# Tuning a minibinder against a glycosyltransferase 2-like protein

The target is a glycosyltransferase 2-like domain-containing protein.

Target sequence: MLNGKKIVVVLPAYKAEATIKKTCDEIDRNVIDEIILVDDASGDRTVDIARDLGLKVFVHEKNKGYGGNQKTCYTEALQLNADIVVMLHPDYQYTPKLLIAMVSMLAYGEYDMVLASRILVKGALKGGMPLYKYISNRILTAVENILLNVKFSEYHTGYRAYTREVLETIPYLKNSDDFVFDNQLIVQAVHDNFKIGEISCPAKYFDEASSINFIRSVKYGFGVLWCAFAYVLNNWGVVKISWLQK

Starting binder: SDEEFRRRIRESMLSIFRAMFESMAEYEEDDKDGGKDEERNMRLHFKMIALFAAAIAVTLKARAWRRSRQ

Structure prediction before any mutation:
Amino acid sequence: MLNGKKIVVVLPAYKAEATIKKTCDEIDRNVIDEIILVDDASGDRTVDIARDLGLKVFVHEKNKGYGGNQKTCYTEALQLNADIVVMLHPDYQYTPKLLIAMVSMLAYGEYDMVLASRILVKGALKGGMPLYKYISNRILTAVENILLNVKFSEYHTGYRAYTREVLETIPYLKNSDDFVFDNQLIVQAVHDNFKIGEISCPAKYFDEASSINFIRSVKYGFGVLWCAFAYVLNNWGVVKISWLQK
Amino acid sequence: SDEEFRRRIRESMLSIFRAMFESMAEYEEDDKDGGKDEERNMRLHFKMIALFAAAIAVTLKARAWRRSRQ
Repeated sequence: MLNGKKIVVVLPAYKAEATIKKTCDEIDRNVIDEIILVDDASGDRTVDIARDLGLKVFVHEKNKGYGGNQKTCYTEALQLNADIVVMLHPDYQYTPKLLIAMVSMLAYGEYDMVLASRILVKGALKGGMPLYKYISNRILTAVENILLNVKFSEYHTGYRAYTREVLETIPYLKNSDDFVFDNQLIVQAVHDNFKIGEISCPAKYFDEASSINFIRSVKYGFGVLWCAFAYVLNNWGVVKISWLQK
Repeated sequence: SDEEFRRRIRESMLSIFRAMFESMAEYEEDDKDGGKDEERNMRLHFKMIALFAAAIAVTLKARAWRRSRQ
């Protein structure tokens, strides 16, 4: 708890048996009130290990996807009366030691949502990010910033924090069940005029080879830019975008 | 006139939006084929770039017009 705010960390998990313990060992339980893990039908020891660590565990009967898993995470966190929800992937690519910094920005009322950006620091390429992914990320970010009329360093970070007000206001259940989900959340927050902050995050990454080859990453790019342009159309009354309506 | 400008902007935005949706559907077919049709894949890449440029252009034009009305 910080400044009287109940803080819940949500761990959207899929085949995370190797990394859950390391991730959770670094979470400061003096600050974090509850840790929720939602397992997306892993079929490995993810659930067993999470229960041994004393986490609040929810298990999907079948895989619901990247966005579908997060929908359960936020829904269960709100049912626990969370004032602040931090989404942290249990793959140990993001340092849990920054939880206090992210939560502080929300708990004291300066921001409504926080993004932990690995691009904001100079070392992303030295952290092992392939050059083509870095350049693609920068181009997509520039286009999204123009379309949304904002200035974020990136839209694809997996480490984010939200106030209860954000999660109760935006219709996240209407979002994609795929990884476009994260972009839709940013667009929704911009649409509803929430204050979005950014913090630098160390670039540990990039040992995970993306399984998406370069050719198919263009499909993802279309989806992301579709979301940003949907905001423009909705703002001009050209089309009523369902996931931008309550 | 203001009405003509609004109509043209709306038509342009809608046309671009439809083209994006059709391109996403075409990528779904390419994905099922494993990306083997190199000519189709290249055409889709250039179409994506063109659509991004068109979306930016129409958005900036719309904003400049709105600003001139304040």

All structures and outcomes here are computed predictions, and none has been tested in the laboratory.

## The middle of helix 1

The first mutant, F17R+M20Q+S23Q, is predicted to bind far more weakly than the starting design, which remains the incumbent. The binder's Phe17 lies in a hydrophobic patch formed by target Trp226, Phe229, Ala230, Leu233 and Ile241. Arg17 keeps Trp226 but, in a shifted pose, makes a hydrogen bond to target Ser176 and a salt bridge to Asp178. Binder position 20 trades target Phe229 for Phe222, which position 23 releases. Polar side chains probably suit this oily surface poorly, though no single mutation can be blamed.

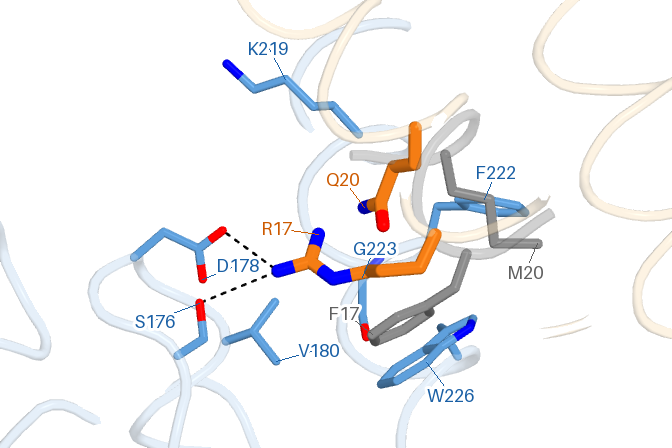
F17R and M20Q near target Ser176, Asp178, Phe222 and Trp226, with the old binder laid onto the new pose, old side chains gray, new ones orange and target residues blue. These views use one predicted model apiece and draw its polar contacts as dashes; the description keeps to bonds found in a majority of the models.

## The C-terminal half of helix 2

A55W is expected to reduce affinity sharply. The binder's small Ala55 sits against target Phe229, and the tryptophan mutant cannot be placed reliably on the target. A likely reason is that there is too little room for an indole ring.

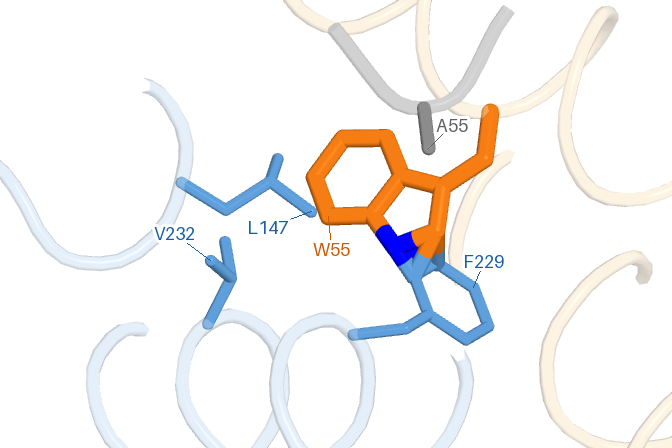
A55W beside target Leu147, Phe229 and Val232.

Near the end of the same helix, R66M is computed to be strongly unfavorable. Binder Arg66 rests on target Trp236, whereas methionine leaves the binding mode uncertain. Arginine can lay its positive charge against an aromatic ring, an attraction that may matter here and that methionine cannot reproduce.

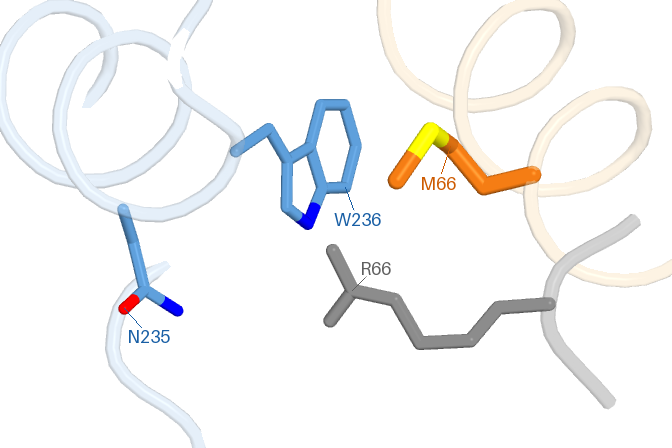
R66M with target Asn235 and Trp236.

The I56F mutant is predicted to bind more weakly than the incumbent. Binder Ile56 touches target Val143 and Ile146, while phenylalanine meets Ile146 and Leu147 and the pose moves. Helix 1 gains contacts with target Phe222 and Val239, but binder Met13, Leu14 and Ile16 lose target Trp236, Val238 and Phe229, respectively. The ring is suitably hydrophobic, yet its bulk seems to unsettle the whole binder.

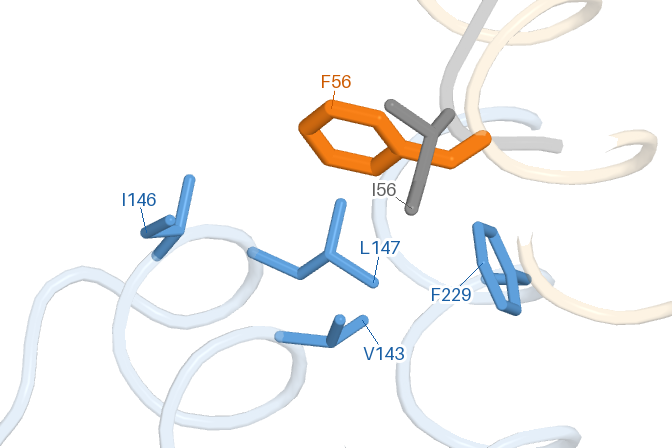
I56F among target Val143, Ile146, Leu147 and Phe229.

## Both helices along the target's aromatic face

F17W+I56Y+T59V is expected to reduce affinity. Binder Trp17 contacts target Phe222 and Trp226, leaving most of the patch that phenylalanine covers. Binder Tyr56 reaches target Val143, Leu147 and Phe229, and position 59 moves from target Leu147 and Val232 to Phe229 and Trp236. The pose shifts, with the same helix 1 losses seen for I56F. That resemblance suggests an aromatic ring at 56 contributes, although the other mutations may too.

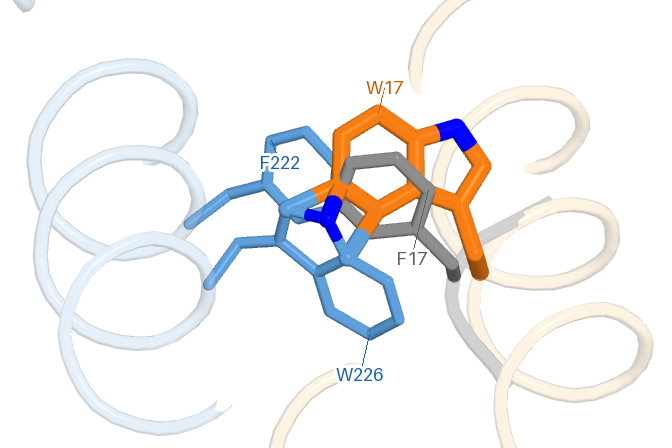
F17W against target Phe222 and Trp226, with the old binder laid onto the new pose.

With E28D, in helix 1, predicted binding is much weaker. Binder Glu28 forms a salt bridge with target Lys219, and the aspartate mutant has no dependable pose. The charge is the same but the side chain is one methylene shorter, so reach is probably what counts.

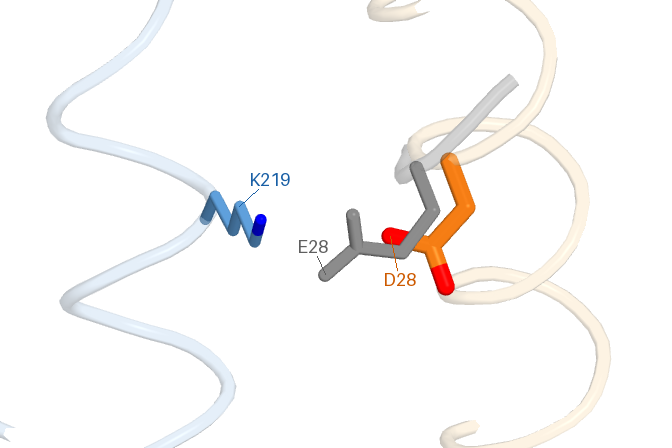
E28D and target Lys219, with the mutant laid onto the incumbent's pose.

F17A is computed to be favorable, and this mutant becomes the incumbent. Where binder Phe17 presses into the hydrophobic patch, alanine only grazes target Trp226, Phe229 and Leu233. Lost contacts alone do not explain a gain. Perhaps the ring crowds the large target side chains and a methyl group lets the helix settle, which would also fit the poorer results of the mutants carrying arginine or tryptophan here.

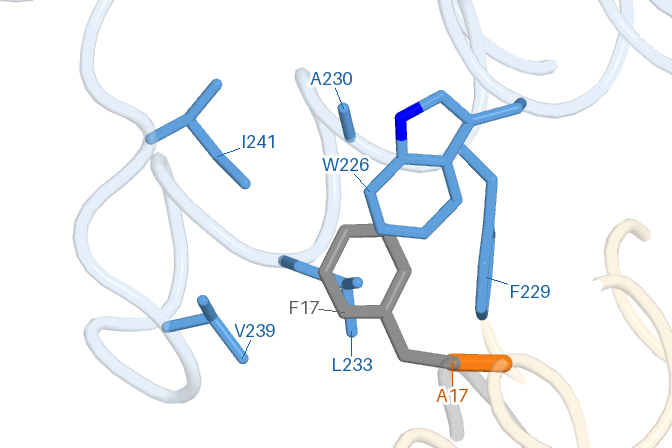
F17A facing target Trp226, Phe229, Ala230, Leu233 and Ile241.

Built on that incumbent, M13V+F46I+A62M is predicted to bind far more weakly. Binder Met13 spans target Phe229, Val232, Leu233, Trp236 and Val238, of which the shorter valine retains only Phe229 and Leu233. Binder Arg10 and Leu14 also let go of target Val238. On helix 2, position 46 loses a faint contact with target Tyr132, and Met62 adds target Val232 while keeping Trp236. Reduced reach at 13 is a plausible cause, but crowding at 62 cannot be excluded.

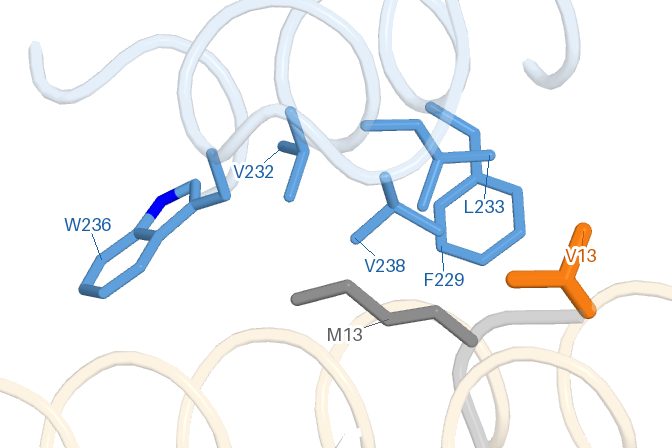
M13V amid target Phe229, Val232, Leu233, Trp236 and Val238.

## The target surface from Phe214 to Phe222

F5R+F21Q+H45F is expected to enhance affinity, and all three mutations are carried forward. Binder position 5 has no lasting target contact with either side chain, and position 21 touches target Trp226 with both. On helix 2, His45 contacts target Tyr132, Lys133 and Val218, whereas Phe45 lies against Phe214 and Val218. Binder Tyr27 and Asn41 gain target Ile215 and binder Ala17 gains Leu233, while binder Leu51 loses Phe222. A nonpolar ring at 45 would suit its new neighbors, but its effect is not isolated.

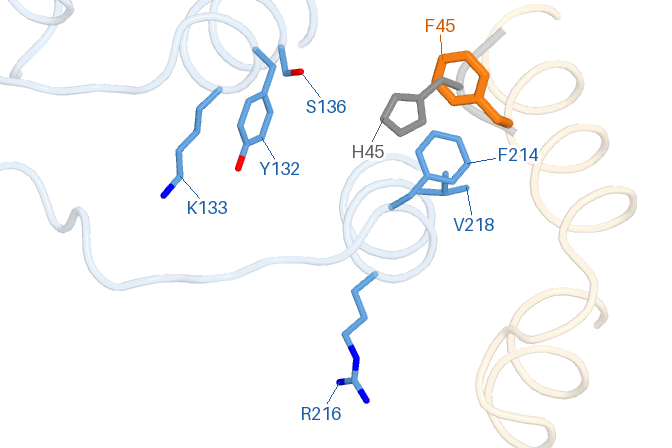
H45F with target Tyr132, Lys133, Phe214 and Val218.

The Y27V mutant is predicted to bind more tightly and takes over as the incumbent. Binder Tyr27, on helix 1, touches just target Ile215, while valine nestles against Ile215, Lys219 and Phe222. Binder Asp30 now reaches target Ile215 too, and binder Leu51 recovers Phe222. As at position 17, a smaller side chain may let the surfaces fit more closely.

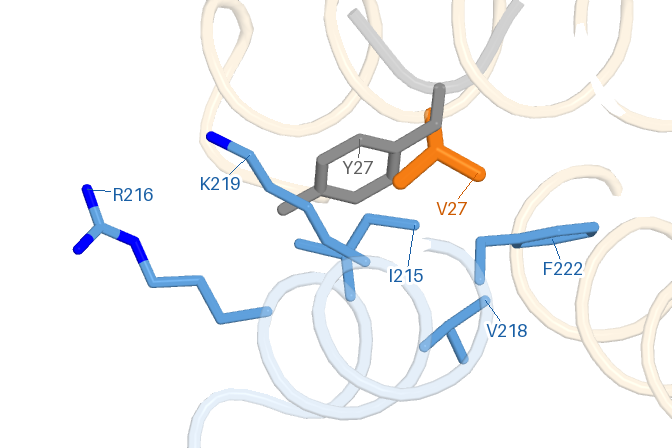
Y27V next to target Ile215, Lys219 and Phe222.

## The middle of helix 2

L51A leaves predicted affinity about the same, so the incumbent stays. Binder Leu51 leans on target Phe222, while alanine only brushes Phe222 and Leu225. The leucine contact apparently contributes little.

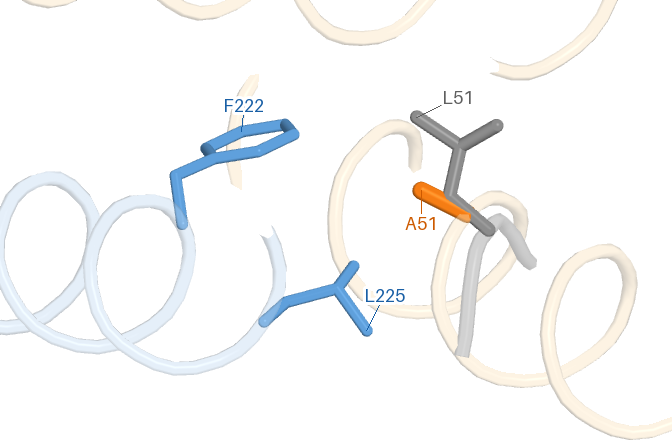
L51A near target Phe222 and Leu225.

Next door, F52H is computed to be roughly neutral and is not kept. Binder Phe52 covers target Leu140, Val143 and Leu225, and histidine retains Val143 and Leu225. A smaller, more polar ring seems able to fill much the same role.

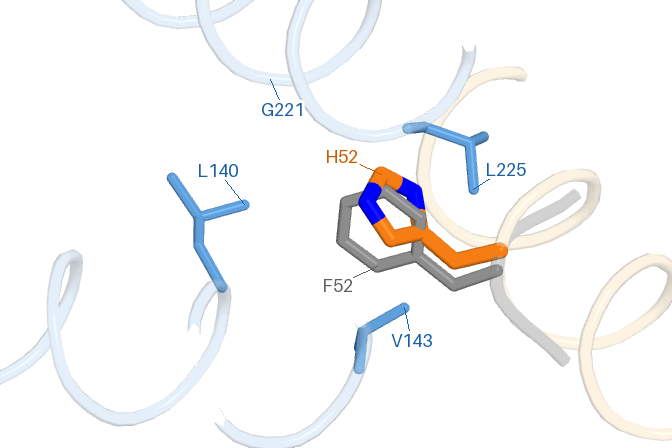
F52H among target Leu140, Val143 and Leu225.

## Helix 1 and the target loop beyond Trp236

R6M is expected to make little difference to affinity, and the incumbent stands. Binder Arg6 skims target Trp236, and methionine makes fuller contact with it. Meanwhile, binder Met13 loses target Leu233, and binder Arg66 loses a hydrogen bond to the backbone of target Asn235. The gain and the losses may cancel.

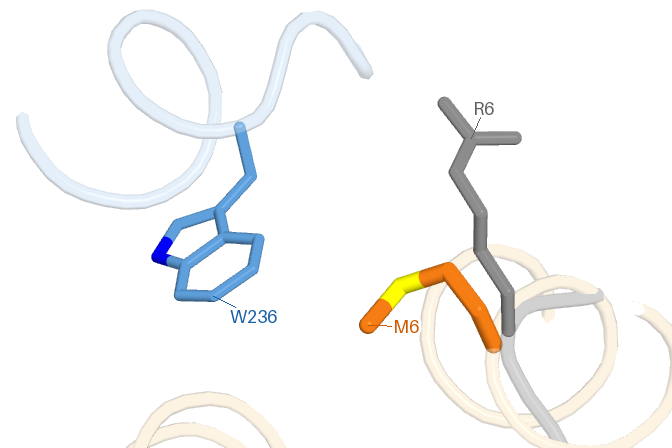
R6M beside target Trp236.

R10E+L14M+L51K is predicted to bind about as tightly as the incumbent and is set aside. Binder Arg10 donates a hydrogen bond to the backbone of target Gly237; glutamate gives this up, keeping Val238 and adding Trp236. Binder Met14 extends from target Val238 to Val239, and binder Lys51 still contacts Phe222, presumably through its hydrocarbon stem. Elsewhere, binder Arg6 gains target Trp236, while binder Met13 and Ala17 lose Val238 and Leu233, respectively. These positions look tolerant, though opposing effects could be hidden.

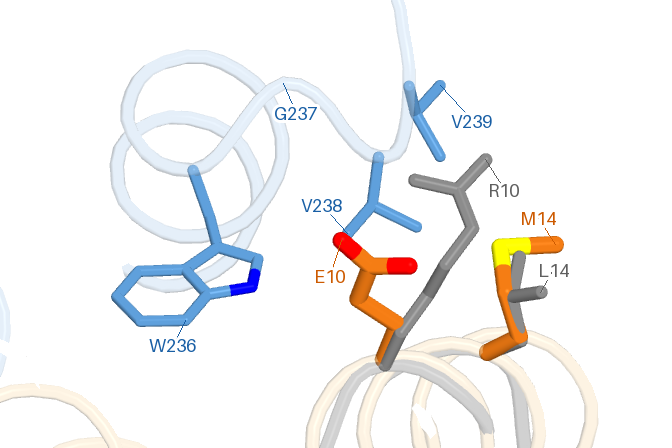
R10E and L14M along target Trp236, Gly237, Val238 and Val239.

For R10T, computed affinity is essentially unchanged, and the incumbent is retained. Threonine keeps the contact with target Val238 and makes a hydrogen bond to Trp236 in place of Gly237. Binder Arg6 gains contact with target Trp236 and a hydrogen bond to its backbone, while binder Met13 and Ala17 again lose Val238 and Leu233. This edge of the site appears to accept several arrangements.

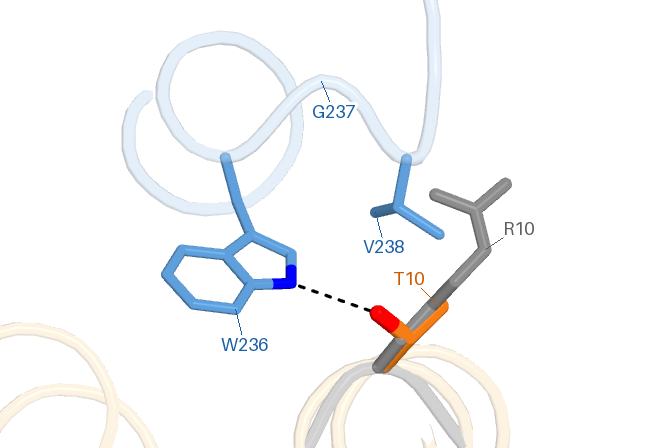
R10T with target Trp236, Gly237 and Val238.

## The interface as a whole

The best design carries F5R+F17A+F21Q+Y27V+H45F and is predicted to bind far more tightly than the start.

Final binder: SDEERRRRIRESMLSIARAMQESMAEVEEDDKDGGKDEERNMRLFFKMIALFAAAIAVTLKARAWRRSRQ

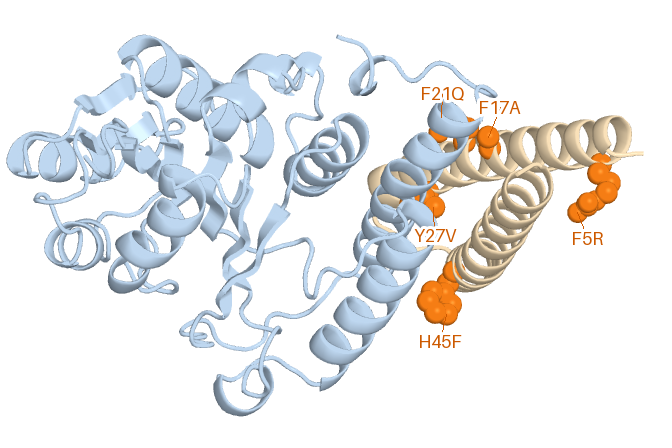
The final complex, with the target pale blue, the binder pale orange and the side chains that differ from the start as orange spheres.

The predictions favor a closely fitted hydrophobic face along the target helix from Phe214 to Trp236. Binder Met13, Met20, Met24 and Met48 supply long, flexible side chains to that face, and Phe45 meets target Phe214, although none of these is tested alone. Single mutations support compact residues among them: alanine at 17 and 55, valine at 27, and isoleucine rather than phenylalanine at 56. Toward the ends of the site, the predictions favor binder Glu28, long enough to reach target Lys219, and binder Arg66 against target Trp236.

Binder positions 6, 10, 51 and 52, and perhaps 14, allow some variation. The changes to avoid, on this computed evidence, are bulky rings at 17, 27, 55 and 56, a shorter acid at 28 and methionine at 66. Less certainly, shortening Met13 or making positions 17 and 20 polar together is also expected to reduce affinity.